Side-chain edits in a minibinder for a Planctomycetota sigma factor

The target was an RNA polymerase sigma factor from Planctomycetota, or possibly one domain of it. Sigma factors direct bacterial RNA polymerase to promoters.

Target sequence: MDTDSETFVIRAAQDGSEQAWRQLFERHFDAVYRFCVALAGARHDLAEELTQQAFVTAARRIHRFDPSRATFRAWLFGIVKNRQMAIRTSEQRRKRHEESSAKRSSETVRQEEPDLRVHEALARLPSRYRMVLEAKYLRGLSMKEIAADNSASIEAIESLLRRARAGFAREYEQIRTLD

Starting binder, 72 residues: MEELAKNYLEILEKIYKKGIKSPELEKKMKNQIEKLKEALENPDDEEKMVDVVLEASSVKAELMGYMVLNGE

The site was a helical surface combining hydrophobic and charged side chains, which the binder met mainly through its first and third helices. All structures and outcomes described here were computed, and none was verified by experiment. Each design was compared with its parent, the best design up to that point.

1. The variant with isoleucine in place of Asp51, modelled with the target, was seemingly a far weaker binder. Asp51, in the third helix, had packed against the target's Tyr137 and hydrogen-bonded to it. Isoleucine cannot form that bond, which may explain why no reliable complex emerged. The starting design remained the parent.

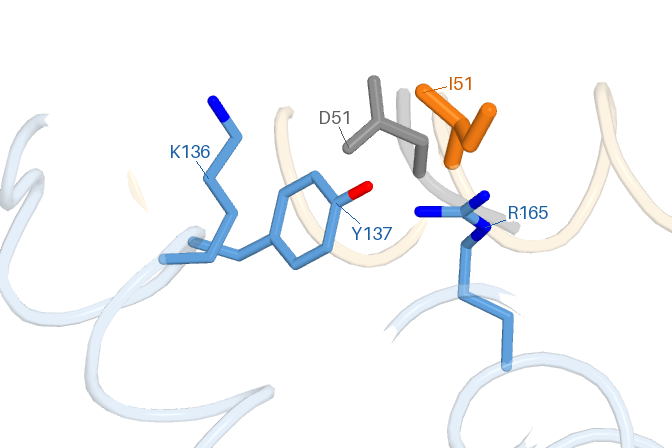
Isoleucine in place of Asp51 near the target's Lys136, Tyr137 and Arg165, with the old side chain gray, the new one orange and target residues blue. Each close-up shows one of several predicted models, with close polar atoms joined by dashes; the text follows the consensus of the predictions, so the two can differ.

2. When leucine was put in place of Tyr8, predicted affinity fell steeply. From the first helix, the tyrosine had rested on the target's Pro114, Asp115 and Val118 and hydrogen-bonded to Asp115. Leucine is hydrophobic too, but probably lacked the necessary reach and hydroxyl group. Its binding position was uncertain, and the edit was dropped.

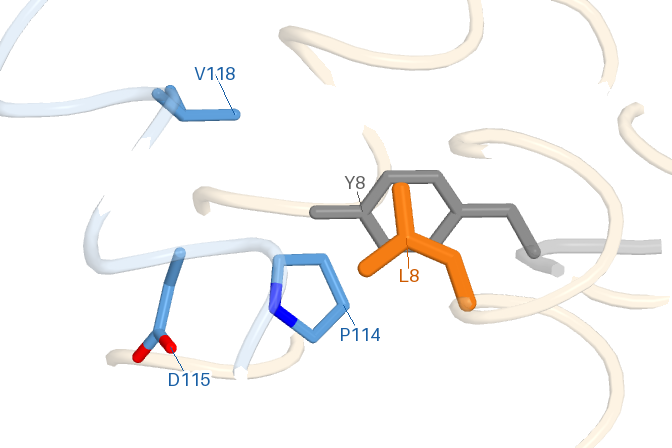
Leucine in place of Tyr8, with the target's Pro114, Asp115 and Val118.

3. For serine in place of Glu3 together with phenylalanine in place of Glu47, the model expected binding to fall. Glu3 had formed a salt bridge with the target's Arg117, and Glu47 with Arg162 and Arg165. Neither replacement offers a negative charge to arginine, a plausible reason for the poorly defined complex, although their effects could not be separated. Neither was kept.

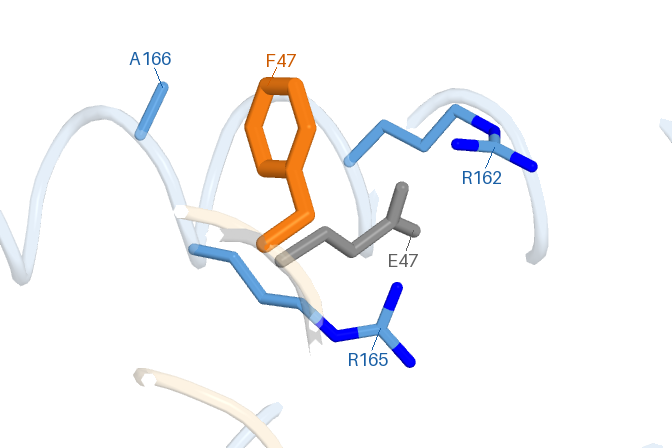
Phenylalanine in place of Glu47, with the target's Arg162, Arg165 and Ala166.

4. With alanine in place of Met1, the modelled complex seemed much more loosely bound. Although it lay in a terminal loop, the methionine had packed against the target's Phe168 and Tyr172. Alanine was presumably too short to cover these aromatic rings, and the binder found no dependable placement. Met1 was retained.

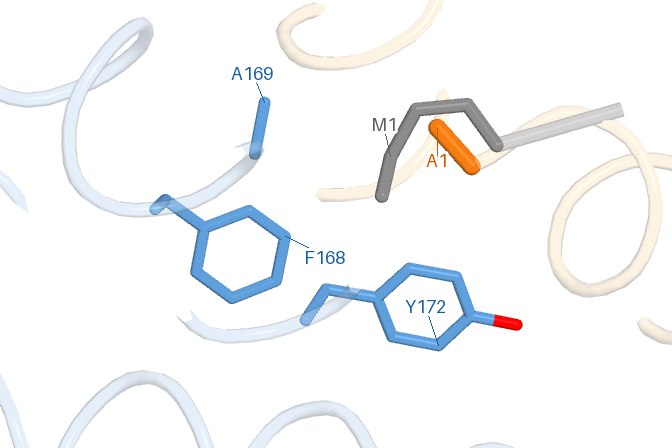
Alanine in place of Met1, laid onto the parent's pose, with the target's Phe168, Ala169 and Tyr172.

5. The design with glycine in place of Ala61 was predicted to be about as strong a binder as the parent. Ala61, in the third helix, had rested on the target's Tyr33, whereas glycine only grazed Arg34. The binder's Tyr8 also stopped packing on Asp115. The alanine's methyl group apparently contributed little, and the parent was unchanged.

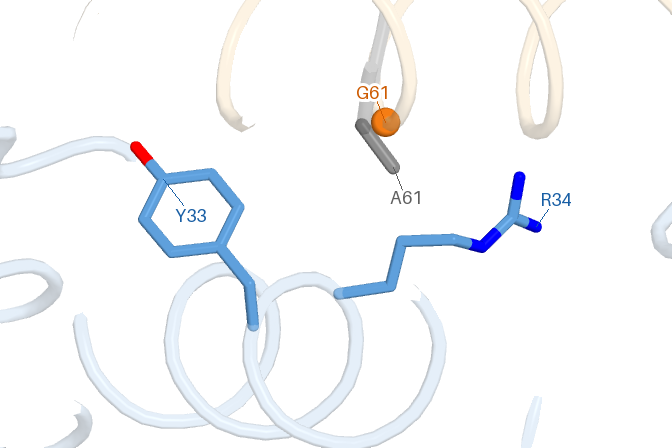
Glycine in place of Ala61, with the target's Tyr33 and Arg34.

6. Putting lysine in place of Glu55 raised the predicted affinity. Both side chains packed from the third helix against the target's Tyr137, so the local contact did not explain the gain. Elsewhere, the binder's Tyr8 gained hydrogen bonds to the backbone of Pro114 and Asp115 while losing its packing on Asp115. Its Glu47 settled against Arg165, and its Leu4 left Val118. This design became the parent.

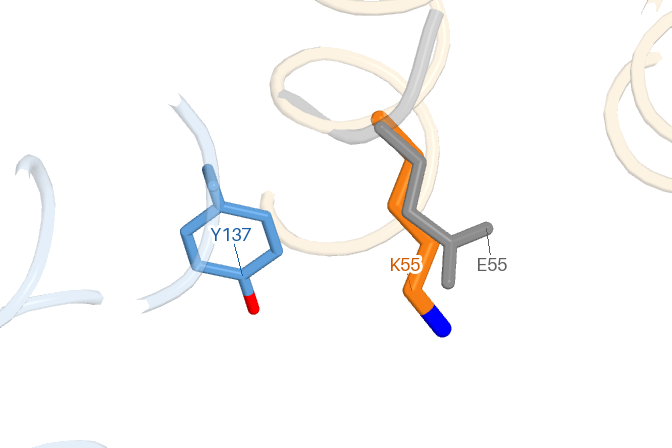
Lysine in place of Glu55, with the target's Tyr137.

7. For tyrosine in place of Glu47 combined with aspartate in place of Glu62, the model expected binding to fall sharply. Glu47 had lain against the target's Arg162 and Arg165, forming a salt bridge with the latter, while Glu62 had packed on Asp30 and paired with Arg34. One edit removed a charge and the other shortened its reach, so either might have contributed. The complex could not be modelled with confidence, and both were discarded.

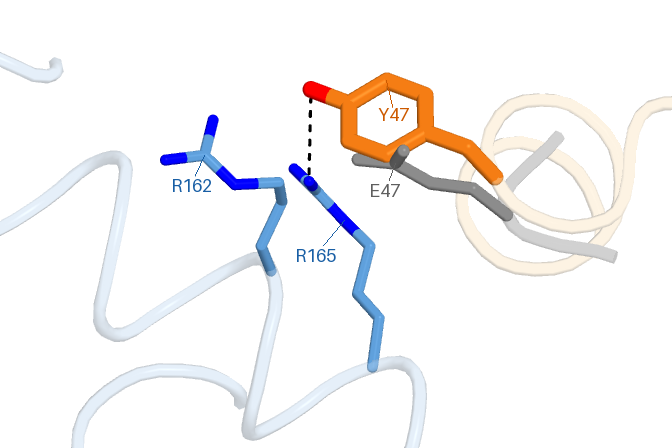
Tyrosine in place of Glu47, with the target's Arg162 and Arg165.

8. With tyrosine in place of Leu54, the predicted complex seemed far more loosely bound. Leu54, midway along the third helix, had fitted against the target's Leu133, Tyr137 and Phe168. A larger, rigid ring with a polar tip probably could not fit this hydrophobic patch. No convincing binding mode was found, and the leucine stayed.

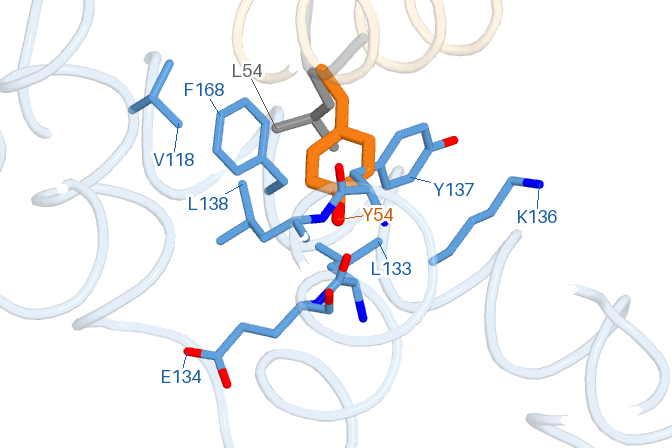
Tyrosine in place of Leu54, laid onto the parent's pose, with target residues including Leu133, Tyr137 and Phe168.

9. The variant with lysine in place of Glu47 and proline in place of Leu54 was, as modelled, a weaker binder. It adopted a different pose, in which Lys47 had no lasting partner and Pro54 met the target's Val37 and Gly41 instead of Leu133, Tyr137 and Phe168. Lysine would be repelled by the arginines that Glu47 had faced, and proline tends to disrupt helices. Either could have displaced the binder, and neither was carried forward.

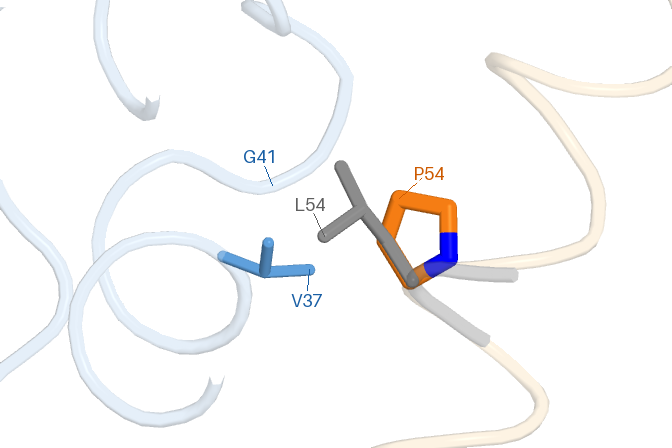
Proline in place of Leu54, with the parent laid onto the new pose and the target's Val37 and Gly41 shown.

10. When tyrosine alone was put in place of Glu47, predicted affinity dropped steeply. The binder again lacked a reliable position, so this edit could account for the result of design 7 without the change at Glu62. Every replacement tried at position 47 had removed its negative charge, suggesting that the target's Arg162 and Arg165 favored an acidic neighbor. The glutamate was retained.

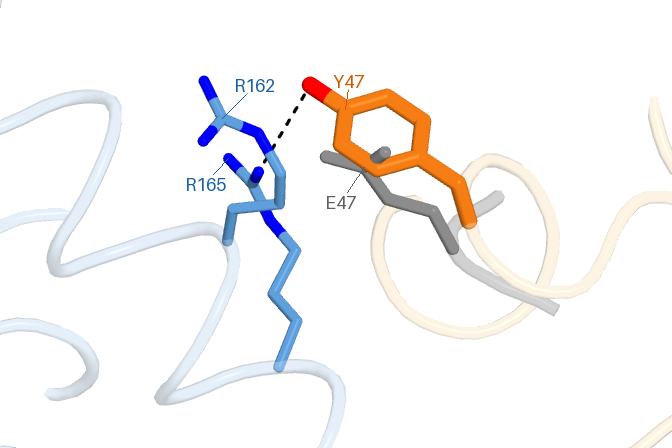
Tyrosine in place of Glu47 as a single edit, with the target's Arg162 and Arg165.

11. For leucine in place of Asp51, the model expected a large fall in binding. As with isoleucine, no trustworthy complex formed, and the edit was dropped. Both replacements were nonpolar, which suggested that the aspartate's charge or its hydrogen bond to the target's Tyr137 mattered more than packing alone.

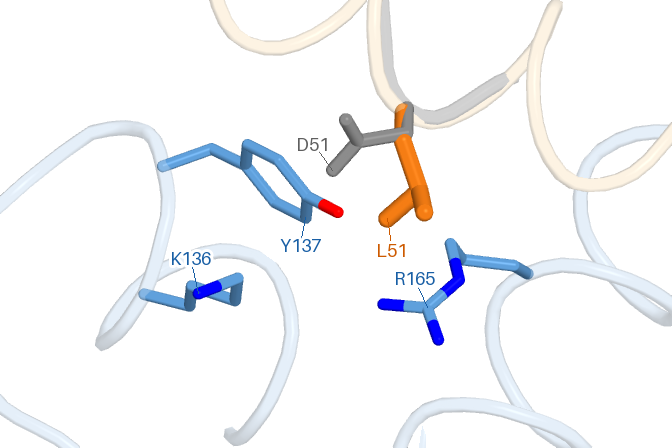
Leucine in place of Asp51, laid onto the parent's pose, with the target's Lys136, Tyr137 and Arg165.

12. With glutamate in place of Leu69, the modelled complex seemed more tightly bound. Near the end of the third helix, Leu69 had packed on the target's Phe25 and Phe29, whereas glutamate made no persistent contact. The pose shifted, and the binder's Leu4 regained Val118. Contacts were lost between its Glu62 and Asp30, its Met64 and His44, and its Tyr8 and the Pro114 backbone. These changes did not readily explain the gain, though releasing the helix end may have let the rest sit better. This design became the parent.

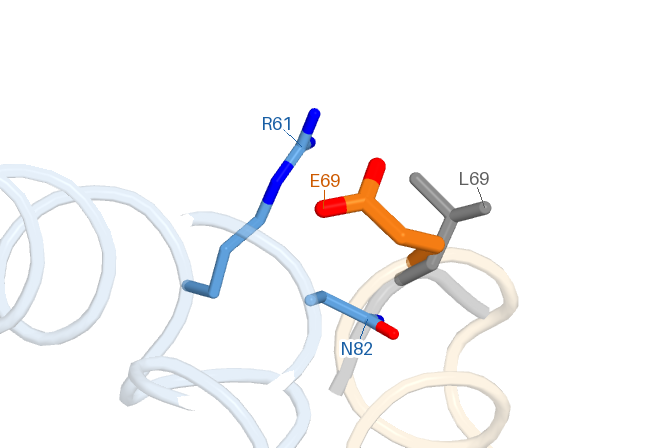
Glutamate in place of Leu69, with the parent laid onto the new pose and the target's Arg61 and Asn82 shown.

13. The design with leucine in place of Lys60 was predicted to be a much weaker binder. The lysine, in the third helix, had packed against the target's Asp115 and formed a salt bridge with it, but leucine hardly reached that residue. New salt bridges from the binder's Glu3 to Arg176 and Glu47 to Arg162, and a hydrogen bond from its Ser57 to Asp115, apparently did not compensate for the lost charge pair. Lys60 was kept.

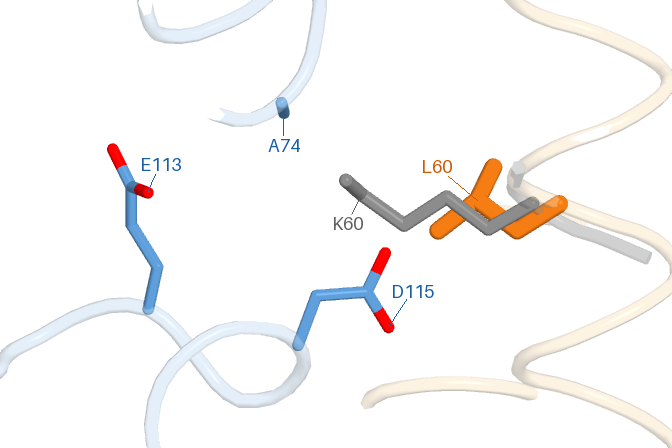
Leucine in place of Lys60, with the target's Ala74, Glu113 and Asp115.

14. When arginine was put in place of Lys48, predicted affinity held about level. Although the pose shifted, neither side chain at this third-helix position engaged the target consistently. A swap that preserved charge away from the contact surface presumably had little to alter, and the parent stood.

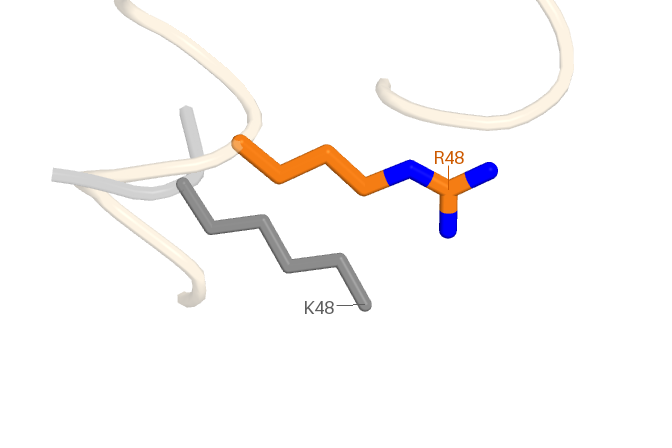
Arginine in place of Lys48, with no target residue near enough to be drawn.

15. For glutamine in place of Val53 together with histidine in place of Tyr66, the model expected binding to fall greatly. Both positions lay in the third helix. Val53 had just brushed the target's Val118, while Gln53 and both residues at position 66 made no sustained contact. The binder's Met1 gained packing on Ala169, and its Ser57 a hydrogen bond to Asp115. The contacts did not explain the loss, neither edit could be singled out, and both were dropped.

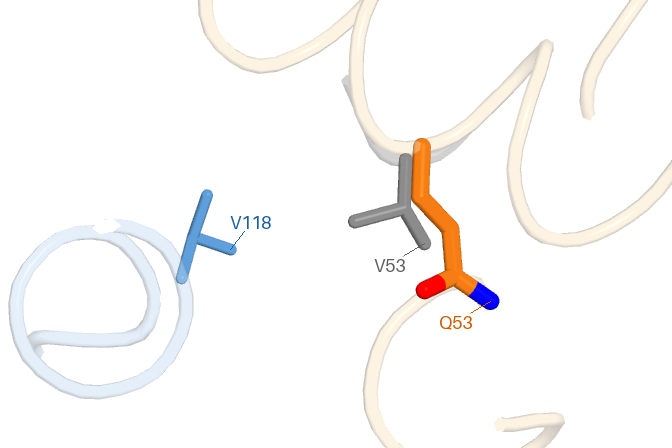
Glutamine in place of Val53, with the target's Val118.

16. With histidine in place of Ser57 and alanine in place of Val68, the predicted complex seemed more tightly bound. From the third helix, Ser57 had only skimmed the target's Asp115, Val118 and His119. Histidine packed against all of them and hydrogen-bonded to Asp115 and His119, while neither residue at position 68 kept contact with the target. The binder's Met1 gained Ala169, and its Leu4 lost Val118. A polar ring filling the gap was a plausible explanation, but neither edit was tested alone. Both were carried forward.

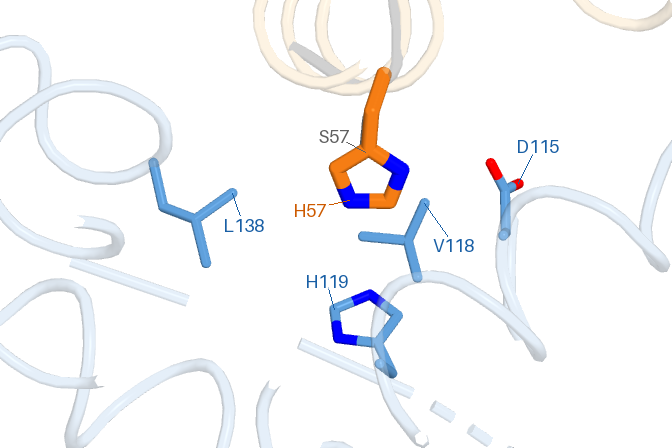
Histidine in place of Ser57, with the target's Asp115, Val118, His119 and Leu138.

Design 16 was the best overall, with a confidently modelled interface and far stronger predicted binding than the starting design. It carried lysine in place of Glu55, histidine in place of Ser57, alanine in place of Val68 and glutamate in place of Leu69.

Final binder: MEELAKNYLEILEKIYKKGIKSPELEKKMKNQIEKLKEALENPDDEEKMVDVVLKAHSVKAELMGYMAENGE

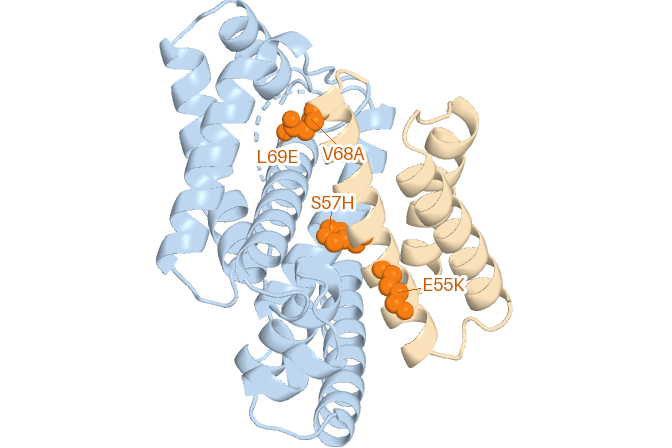
The whole final complex, with the target pale blue, the binder pale orange and the side chains that differ from the start as orange spheres.

For this target, the predictions favored hydrophobic packing bordered by well-matched polar groups. On the binder, this meant a long nonpolar side chain at position 1 against Phe168 and Tyr172, and leucine at 54 against Leu133, Tyr137 and Phe168. Position 47 favored an acid beside Arg162 and Arg165, while aspartate at 51 and lysine at 55 suited Tyr137. Around the target's Asp115, the preferred residues were tyrosine at 8, lysine at 60 and, less certainly, histidine at 57.

The predictions argued against shrinking the side chains at binder positions 1 and 8, introducing a bulky ring or probably a proline at 54, and removing the charge at 47, 51 or 60. Conservative edits at 48 and 61 made little difference, and position 69 did better with a glutamate free of the target than with a leucine packed against it.